Substitutions in an antibody against a maturase-specific domain

Our target comes from a bacterial protein containing a group II intron maturase-specific domain. The site is mostly helical and rich in aromatic side chains.

Target sequence: MRQTIRQWRIHLKPGLKLEDIAREVNPVLQGWINYYGRFYKSQMYPVLRHMNNALVQWARRKYKKLEIHKTRAENFLGNIAKREPKLFVHWKMGIKPTAG

Starting antibody Fv: VH: QVQLVQSGAEVKKPGASVKVSCKAFGYTFIMNTIHWVRQAPGQGLEWVGWIFPFNGFTKYAQKFQGRVTMTRDTSISTAYMELSRLRSDDTAVYYCARLFIYGGTVRWDVWGQGTMVTVSS VL: DIQMTQSPSSVSASVGDRVTIACRASQDDPRGVNWYQQRPGKAPQLLIYATDRLQSGVPSRFSGSGSGTDFTLTINSLQPEDFATYYCQQLTPESSTFGGGTKLEIK

This is the structural model for those sequences.
Amino acid sequence: MRQTIRQWRIHLKPGLKLEDIAREVNPVLQGWINYYGRFYKSQMYPVLRHMNNALVQWARRKYKKLEIHKTRAENFLGNIAKREPKLFVHWKMGIKPTAG
Amino acid sequence: QVQLVQSGAEVKKPGASVKVSCKAFGYTFIMNTIHWVRQAPGQGLEWVGWIFPFNGFTKYAQKFQGRVTMTRDTSISTAYMELSRLRSDDTAVYYCARLFIYGGTVRWDVWGQGTMVTVSS
Amino acid sequence: DIQMTQSPSSVSASVGDRVTIACRASQDDPRGVNWYQQRPGKAPQLLIYATDRLQSGVPSRFSGSGSGTDFTLTINSLQPEDFATYYCQQLTPESSTFGGGTKLEIK
Repeated sequence: MRQTIRQWRIHLKPGLKLEDIAREVNPVLQGWINYYGRFYKSQMYPVLRHMNNALVQWARRKYKKLEIHKTRAENFLGNIAKREPKLFVHWKMGIKPTAG
Repeated sequence: QVQLVQSGAEVKKPGASVKVSCKAFGYTFIMNTIHWVRQAPGQGLEWVGWIFPFNGFTKYAQKFQGRVTMTRDTSISTAYMELSRLRSDDTAVYYCARLFIYGGTVRWDVWGQGTMVTVSS
Repeated sequence: DIQMTQSPSSVSASVGDRVTIACRASQDDPRGVNWYQQRPGKAPQLLIYATDRLQSGVPSRFSGSGSGTDFTLTINSLQPEDFATYYCQQLTPESSTFGGGTKLEIK
């Protein structure tokens, strides 16, 4: 799989389904949590929150009705995270998009 | 293609400082830790430390604590290593390398080309 | 304090030979060991990670194995471009530790 290009530019890939994004990024997120989590946890949380912001931008590029509505895009993902809290590793940890 | 490009060779006198740059291409710079390692002529590899560009956090090898400073400029995707109070035994090629983490595995998958730093009177 | 002991420090071999390089870690770590090749005048390049996984683009004549604290790099059917120095590495959030290197020379 093309790990490098997908990890940090998901907002440029509106053709991917959310489940595809999760499959690509979860091994990376899990690796970060395992590698840094015991000793550098506070430095990790902003990175994991940044992932949620990237997902919001992906949603805004994928769905025209969300494009100019950041809060609606946040709510869209926040509602998915409530229904599927284990879709992403960091969502399972409680680091979810805000549902307003 | 992922690439790290370092600044050119430096010649310094004892007591001076040197600042080596490492510019990243082809990936999202802030998401991967950059490690620095050096190699004295004819010698092996010696770890200097790392910086996580997202938040600027660093870890330095104890040998270099107090003499090394690692920084970054995210607007130009560049990491820096500055070594102060140079001595002749700091003469080495200095490399940057990208830490890649995937699942349970960790590796340095991309290296810069190296920067020769020569410290002589 | 992790230490990596690498042996031999040098080895002479002919094209076509099978070469084995050993590396011993002072501590067991579940992330295993990485192996790097450094050709003269060049930066090191990753060959093997997580003890036995081949990096993309590396020829299949390279292989890694090991468990616990004892690890090996094996080169089957040595080629002219394989004459280089090889380093093992154990990589943790706290530090990176390299073996002393093994210089592979043409006989």

Numbering is sequential along each chain. Antibody residues are marked heavy or light, and all others belong to the target, whose site includes W8, W32, Y35, Y36 and Y40. All structures and effects here come from computation, not experiment. Each mutant is compared with the baseline, the best design so far.

Light T92 hydrogen-bonds to Y35 through its backbone, while heavy R98 and heavy R107 make no lasting target contact. Can you tell me whether heavy R98P/R107D with light T92S makes a weaker binder? Yes, far weaker in the prediction. No reliable pose emerges, perhaps because proline and a reversed charge disturb the base of CDR-H3.

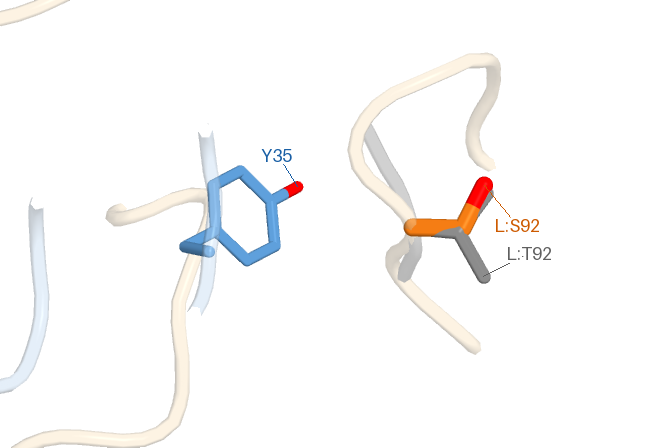
Light T92S is overlaid on the earlier pose beside Y35, with the old side chain gray, the new one orange and the target blue. The close-ups each come from a single predicted structure, whose polar contacts are dashed; some don't hold up in repeat predictions, and the text doesn't count them.

Heavy F57 rests on Q43, light P93 lies against Y35 and Y40, and heavy N32 has no regular partner. What does heavy N32V/F57W with light P93E do to affinity? It sharply lowers predicted affinity, leaving the pose uncertain. A charge may sit poorly against those tyrosines, though any of the substitutions could be responsible.

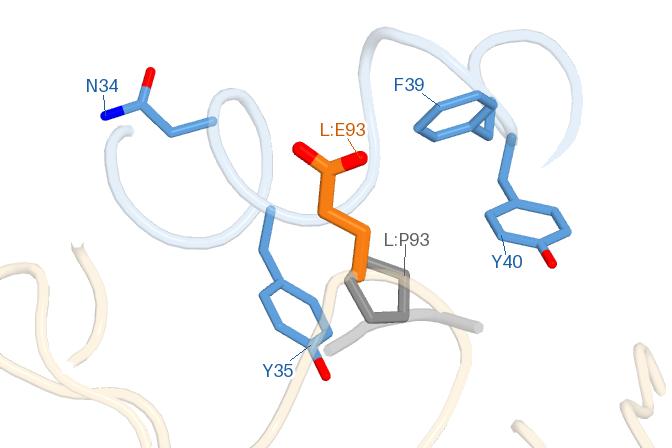
Light P93E is overlaid on the earlier pose near Y35, F39 and Y40.

Heavy W50 meets Y40, heavy F52 meets V47, and light P93 touches Y35 and Y40. Could heavy W50Y/F52A with light P93K weaken the interaction? Yes, it is expected to weaken it greatly. The antibody cannot be placed reliably, plausibly because it loses aromatic surface while gaining a charge.

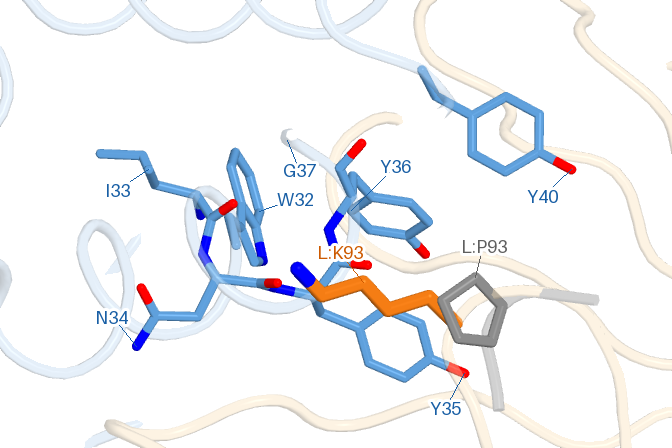
Light P93K is overlaid on the earlier pose near Y35, Y36 and Y40.

Heavy I30, in CDR-H1, has no consistent contact with the target. Would you say heavy I30F makes a weaker binder? Not weaker; it is predicted to be stronger, in fact. The ring lies against T4, Q7, W8 and H50, and the backbone hydrogen-bonds to Q7. The larger side chain seems to reach unused surface, and this mutant becomes the baseline.

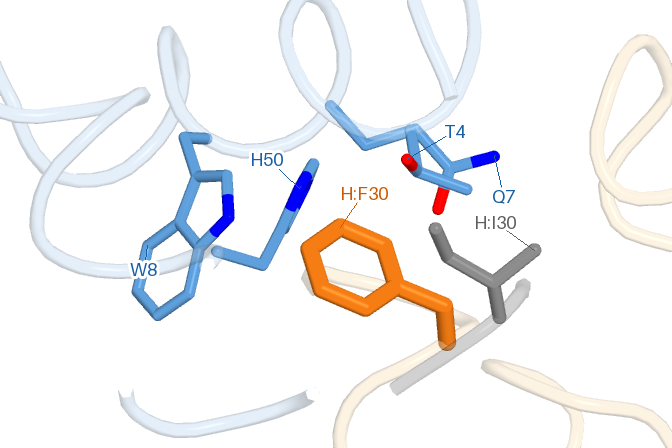
Heavy I30F is shown with T4, Q7, W8 and H50.

Heavy T28 now hydrogen-bonds to Q7 and H11. In CDR-H3, heavy I101 covers G31, W32, Y35 and Y36, and heavy G103 bonds backbone to backbone with P27. What does heavy T28I/I101V/G103L do to affinity? It raises computed affinity, so all three substitutions are carried forward.

Heavy I28 trades its hydrogen bonds for packing against W8 and H11, and heavy V101 lets go of Y36. Heavy L103 keeps the P27 bond, leans on P27 and Q30, and adds a backbone bond to N34. Extra nonpolar contact may explain the gain, but we cannot credit one substitution.

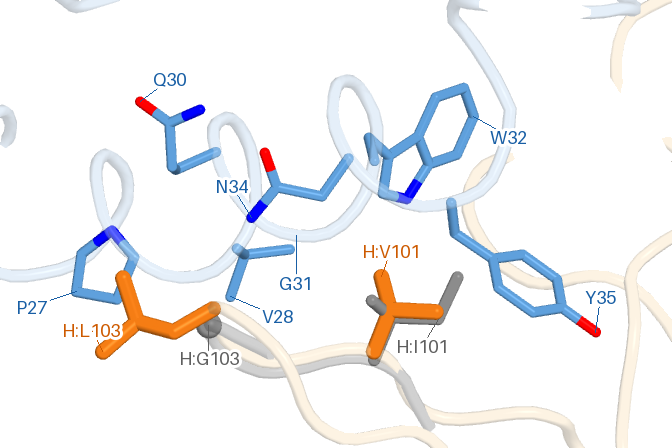
Heavy I101V/G103L is shown with P27, Q30, G31, W32, N34 and Y35.

Could heavy F30T, replacing the ring against T4, Q7, W8 and H50, weaken the interaction? Yes, the modelled loss is large. Threonine holds no lasting contact, heavy F29 and heavy T74 lose their backbone bonds to Q7, and heavy F54 leaves M1. In this baseline, the ring apparently helps seat its surroundings too.

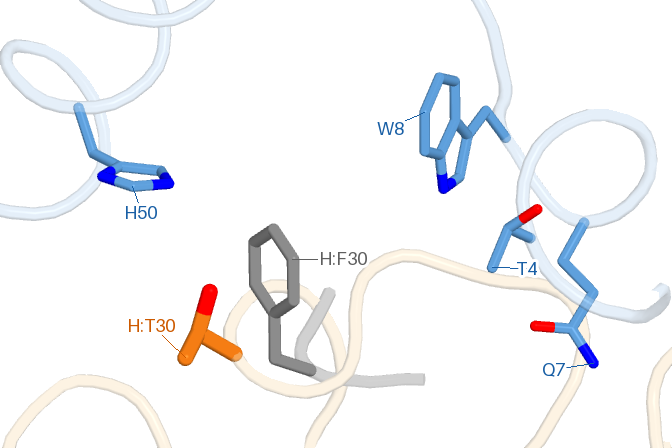
Heavy F30T is shown with T4, Q7, W8 and H50.

Heavy F57 touches Y40 and Q43, heavy V106 touches Y35, and light P93 touches both tyrosines. Does heavy F57N/V106W with light P93M make a weaker binder? Yes, much weaker by prediction, with no dependable pose. Removing a ring and adding bulk nearby may spoil the fit around the tyrosines.

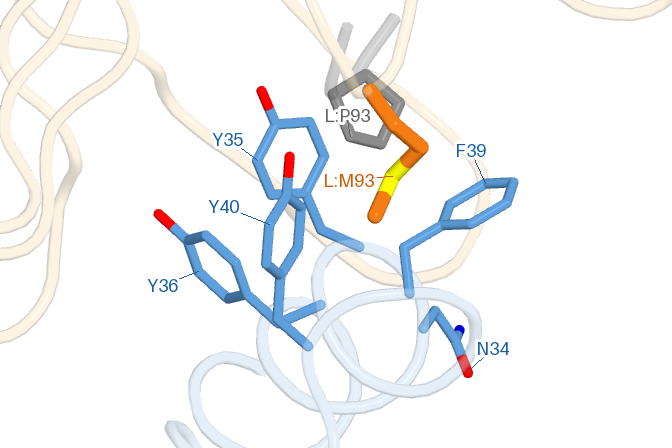
Light P93M is shown with Y35, Y36, F39 and Y40.

Heavy F52, in CDR-H2, sits against W32 and V47. What does heavy F52H do to affinity? Predicted affinity falls steeply, and no convincing pose remains. Histidine is also a flat ring, but it is smaller and more polar, which suggests that this patch needs a substantial hydrophobic partner.

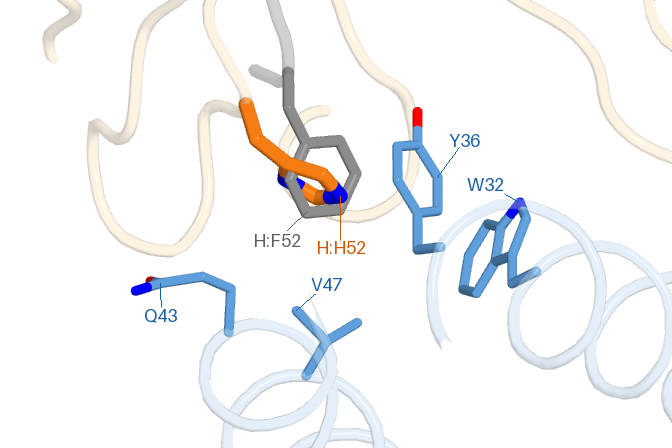
Heavy F52H is shown with W32, Y36, Q43 and V47.

Heavy M31 contacts W8 and V47, with a backbone bond to W32. Heavy V101 covers G31, W32 and Y35, and heavy G104 grazes N34. Could heavy M31F/V101L/G104D weaken the interaction? Unlikely; it is expected to stay similar, and the baseline stands.

Heavy F31 exchanges V47 for packing against V28 and W32, heavy L101 reaches Y36, heavy D104 still grazes N34, and heavy F54 gains T4, W8 and W32. However, heavy I28 loses W8, heavy F29 its Q7 bond, and heavy F30 its H50 contact. The gains and losses seem to cancel.

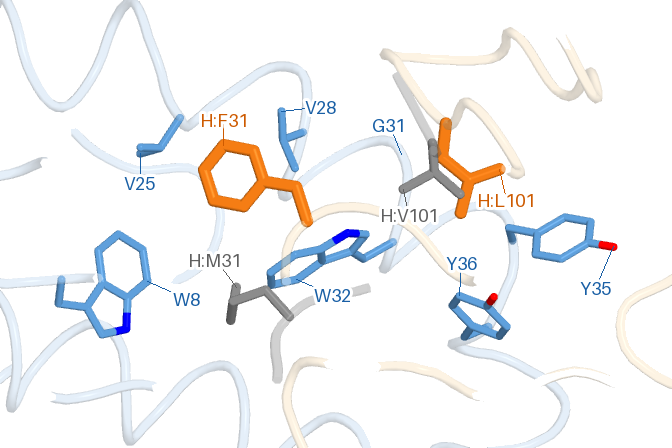
Heavy M31F/V101L is shown with W8, V28, W32, Y35 and Y36.

Heavy F29 bonds to Q7 through its backbone, heavy F30 meets T4, Q7, W8 and H50, and heavy V106 meets Y35. Might heavy F29Y/F30M/V106W make a weaker binder? Yes, a far weaker one, as modelled. Heavy W106 adds N34, but heavy Y29 disengages and heavy M30 only brushes T4. Heavy I28, heavy T74 and light R31 also lose contacts, so a loosened CDR-H1 may be just part of the cause.

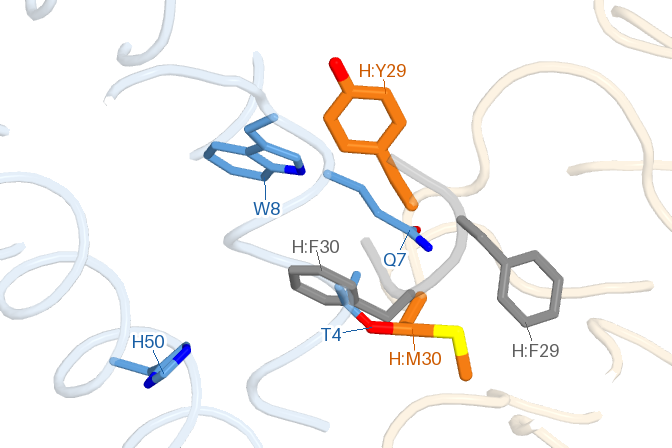
Heavy F29Y/F30M is shown with T4, Q7, W8 and H50.

Heavy G26 skims H11, heavy F30 still meets T4, Q7, W8 and H50, and heavy T33 hydrogen-bonds to Y36. What does heavy G26M/F30I/T33P do to affinity? It raises predicted affinity, and this mutant becomes the baseline.

Heavy M26 still only skims H11 and heavy I30 keeps just H50, but heavy P33 nestles against W32 and Y36. Heavy I28 and the framework's heavy S77 engage Q7, and heavy F100 reaches V28, while heavy M31 and heavy T74 lose backbone bonds. Proline may reshape the loop so that the ring at heavy position 30 becomes dispensable, though its effect is not isolated.

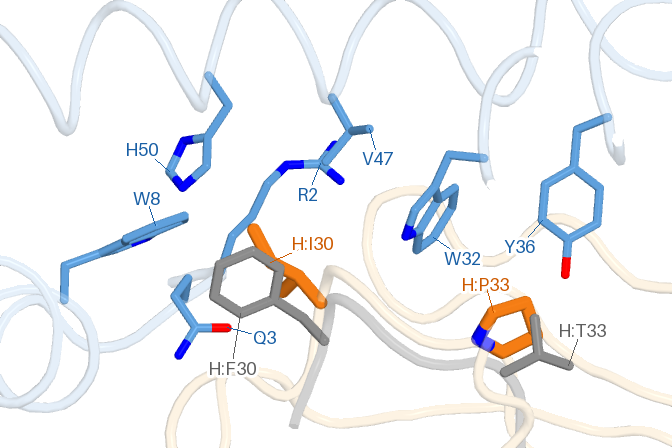
Heavy F30I/T33P is shown with W8, W32, Y36 and H50.

Heavy M26 and light L91 lightly brush H11 and Y35 respectively, and heavy F29 has its backbone bond to Q7. Could heavy M26N/F29I with light L91N weaken the interaction? Yes, the computed weakening is large. Heavy N26 gains a backbone bond to R9 and light N91 stays marginal, but heavy I29 loses Q7, heavy I28 loses W8 and H11, and heavy I30 loses H50. CDR-H1 has probably shifted.

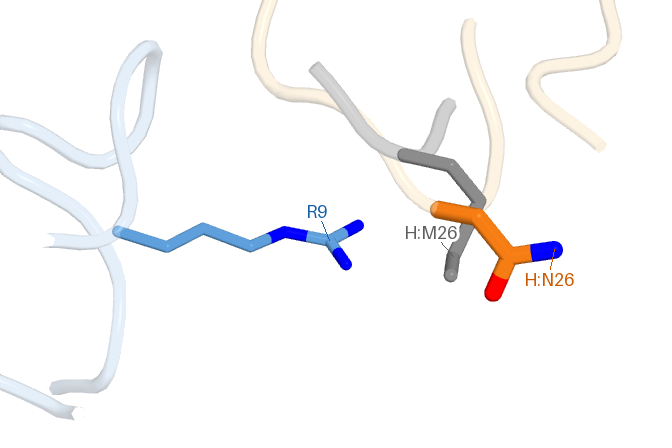
Heavy M26N is shown with R9.

Heavy F29 bonds to Q7, heavy N32 grazes W32, and light E94 hydrogen-bonds to Y40. Would you expect heavy F29L/N32F with light E94V to make a weaker binder? It is predicted to be far weaker. Heavy L29 finds W8, heavy F32 finds V28, and the backbone of light P93 bonds to Y40, which light V94 scarcely reaches. Heavy P33 loses W32 and heavy N55 its bond to Q43. The new packing may not repay these losses, but the contacts hardly explain so large a drop.

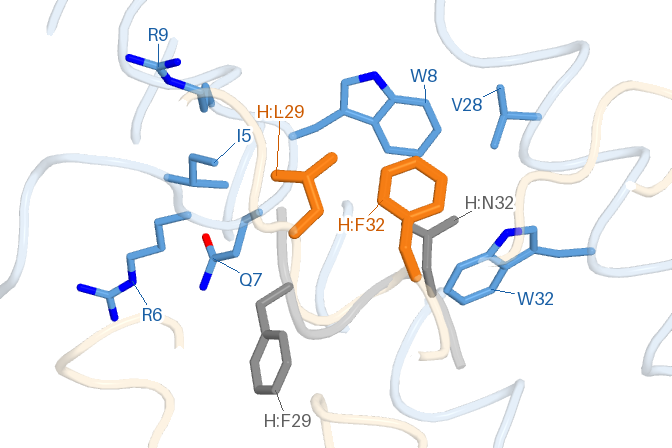
Heavy F29L/N32F is shown with Q7, W8, V28 and W32.

Heavy F52 now covers W32, M44 and V47, heavy F57 covers Y40 and Q43, and heavy Y102 covers P27 and V28. What does heavy F52V/F57L/Y102F do to affinity? It greatly lowers modelled affinity and leaves no trustworthy pose. Smaller aliphatic side chains probably cannot replace the CDR-H2 rings, though the lost hydroxyl could also matter.

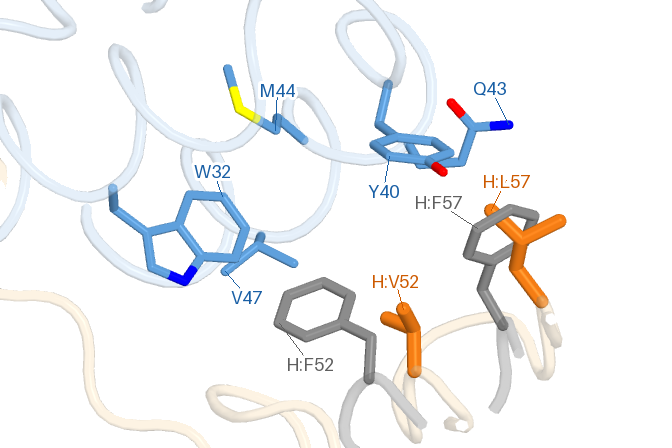
Heavy F52V/F57L is shown with W32, Y40, Q43, M44 and V47.

Heavy M31 touches W8 and V47, heavy F54 touches P46, V47 and H50, and light R31 lies against Y35. Could heavy M31F/F54Y with light R31K weaken the interaction? Yes, severely, according to the prediction, and the pose is unresolved. Heavy M31F was tolerated in different company, so the added hydroxyl or the loss of arginine's flat group may be at fault.

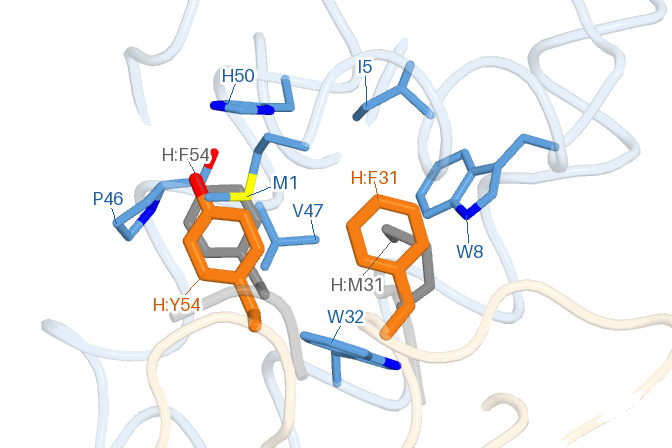
Heavy M31F/F54Y is shown with W8, W32, P46, V47 and H50.

The best design overall carries heavy G26M/T28I/T33P/I101V/G103L, with heavy position 30 back at its original isoleucine. It is predicted to bind far better than the starting antibody, with moderate confidence in the modelled interface.

Final sequence: VH: QVQLVQSGAEVKKPGASVKVSCKAFMYIFIMNPIHWVRQAPGQGLEWVGWIFPFNGFTKYAQKFQGRVTMTRDTSISTAYMELSRLRSDDTAVYYCARLFVYLGTVRWDVWGQGTMVTVSS VL: DIQMTQSPSSVSASVGDRVTIACRASQDDPRGVNWYQQRPGKAPQLLIYATDRLQSGVPSRFSGSGSGTDFTLTINSLQPEDFATYYCQQLTPESSTFGGGTKLEIK

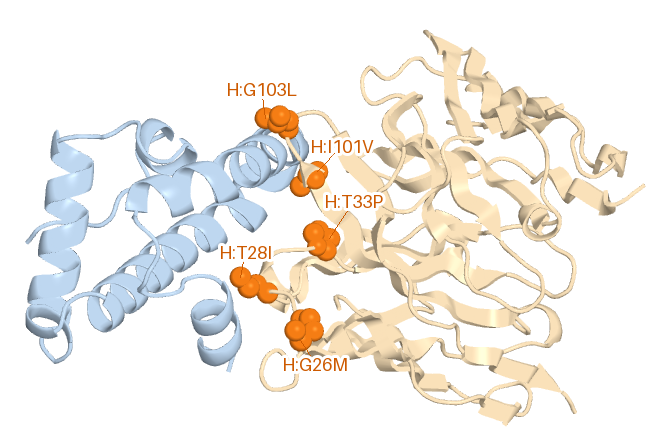
The final complex shows the target in pale blue, the antibody in pale orange and side chains that differ from the start as orange spheres.

So what does this target want? The predictions favor hydrophobic cover for its helices. The clearest case is heavy F52 against W32, M44 and V47, flanked by the rings of heavy W50, heavy F54 and heavy F57. They also favor, as parts of combinations, nonpolar heavy I28 by W8, compact heavy P33 and heavy V101 by W32, and heavy L103 by P27. Heavy position 30 does well with phenylalanine or isoleucine, depending on its neighbors.

Around Y35 and Y40, the favored design keeps heavy V106, light R31, light P93 and the hydrogen bonds of light T92 and light E94. The predictions argue against histidine at heavy position 52 and threonine at heavy position 30. More tentatively, since these substitutions never come alone, they discourage replacing heavy F29, heavy F57 or light P93, or enlarging heavy V106 to tryptophan.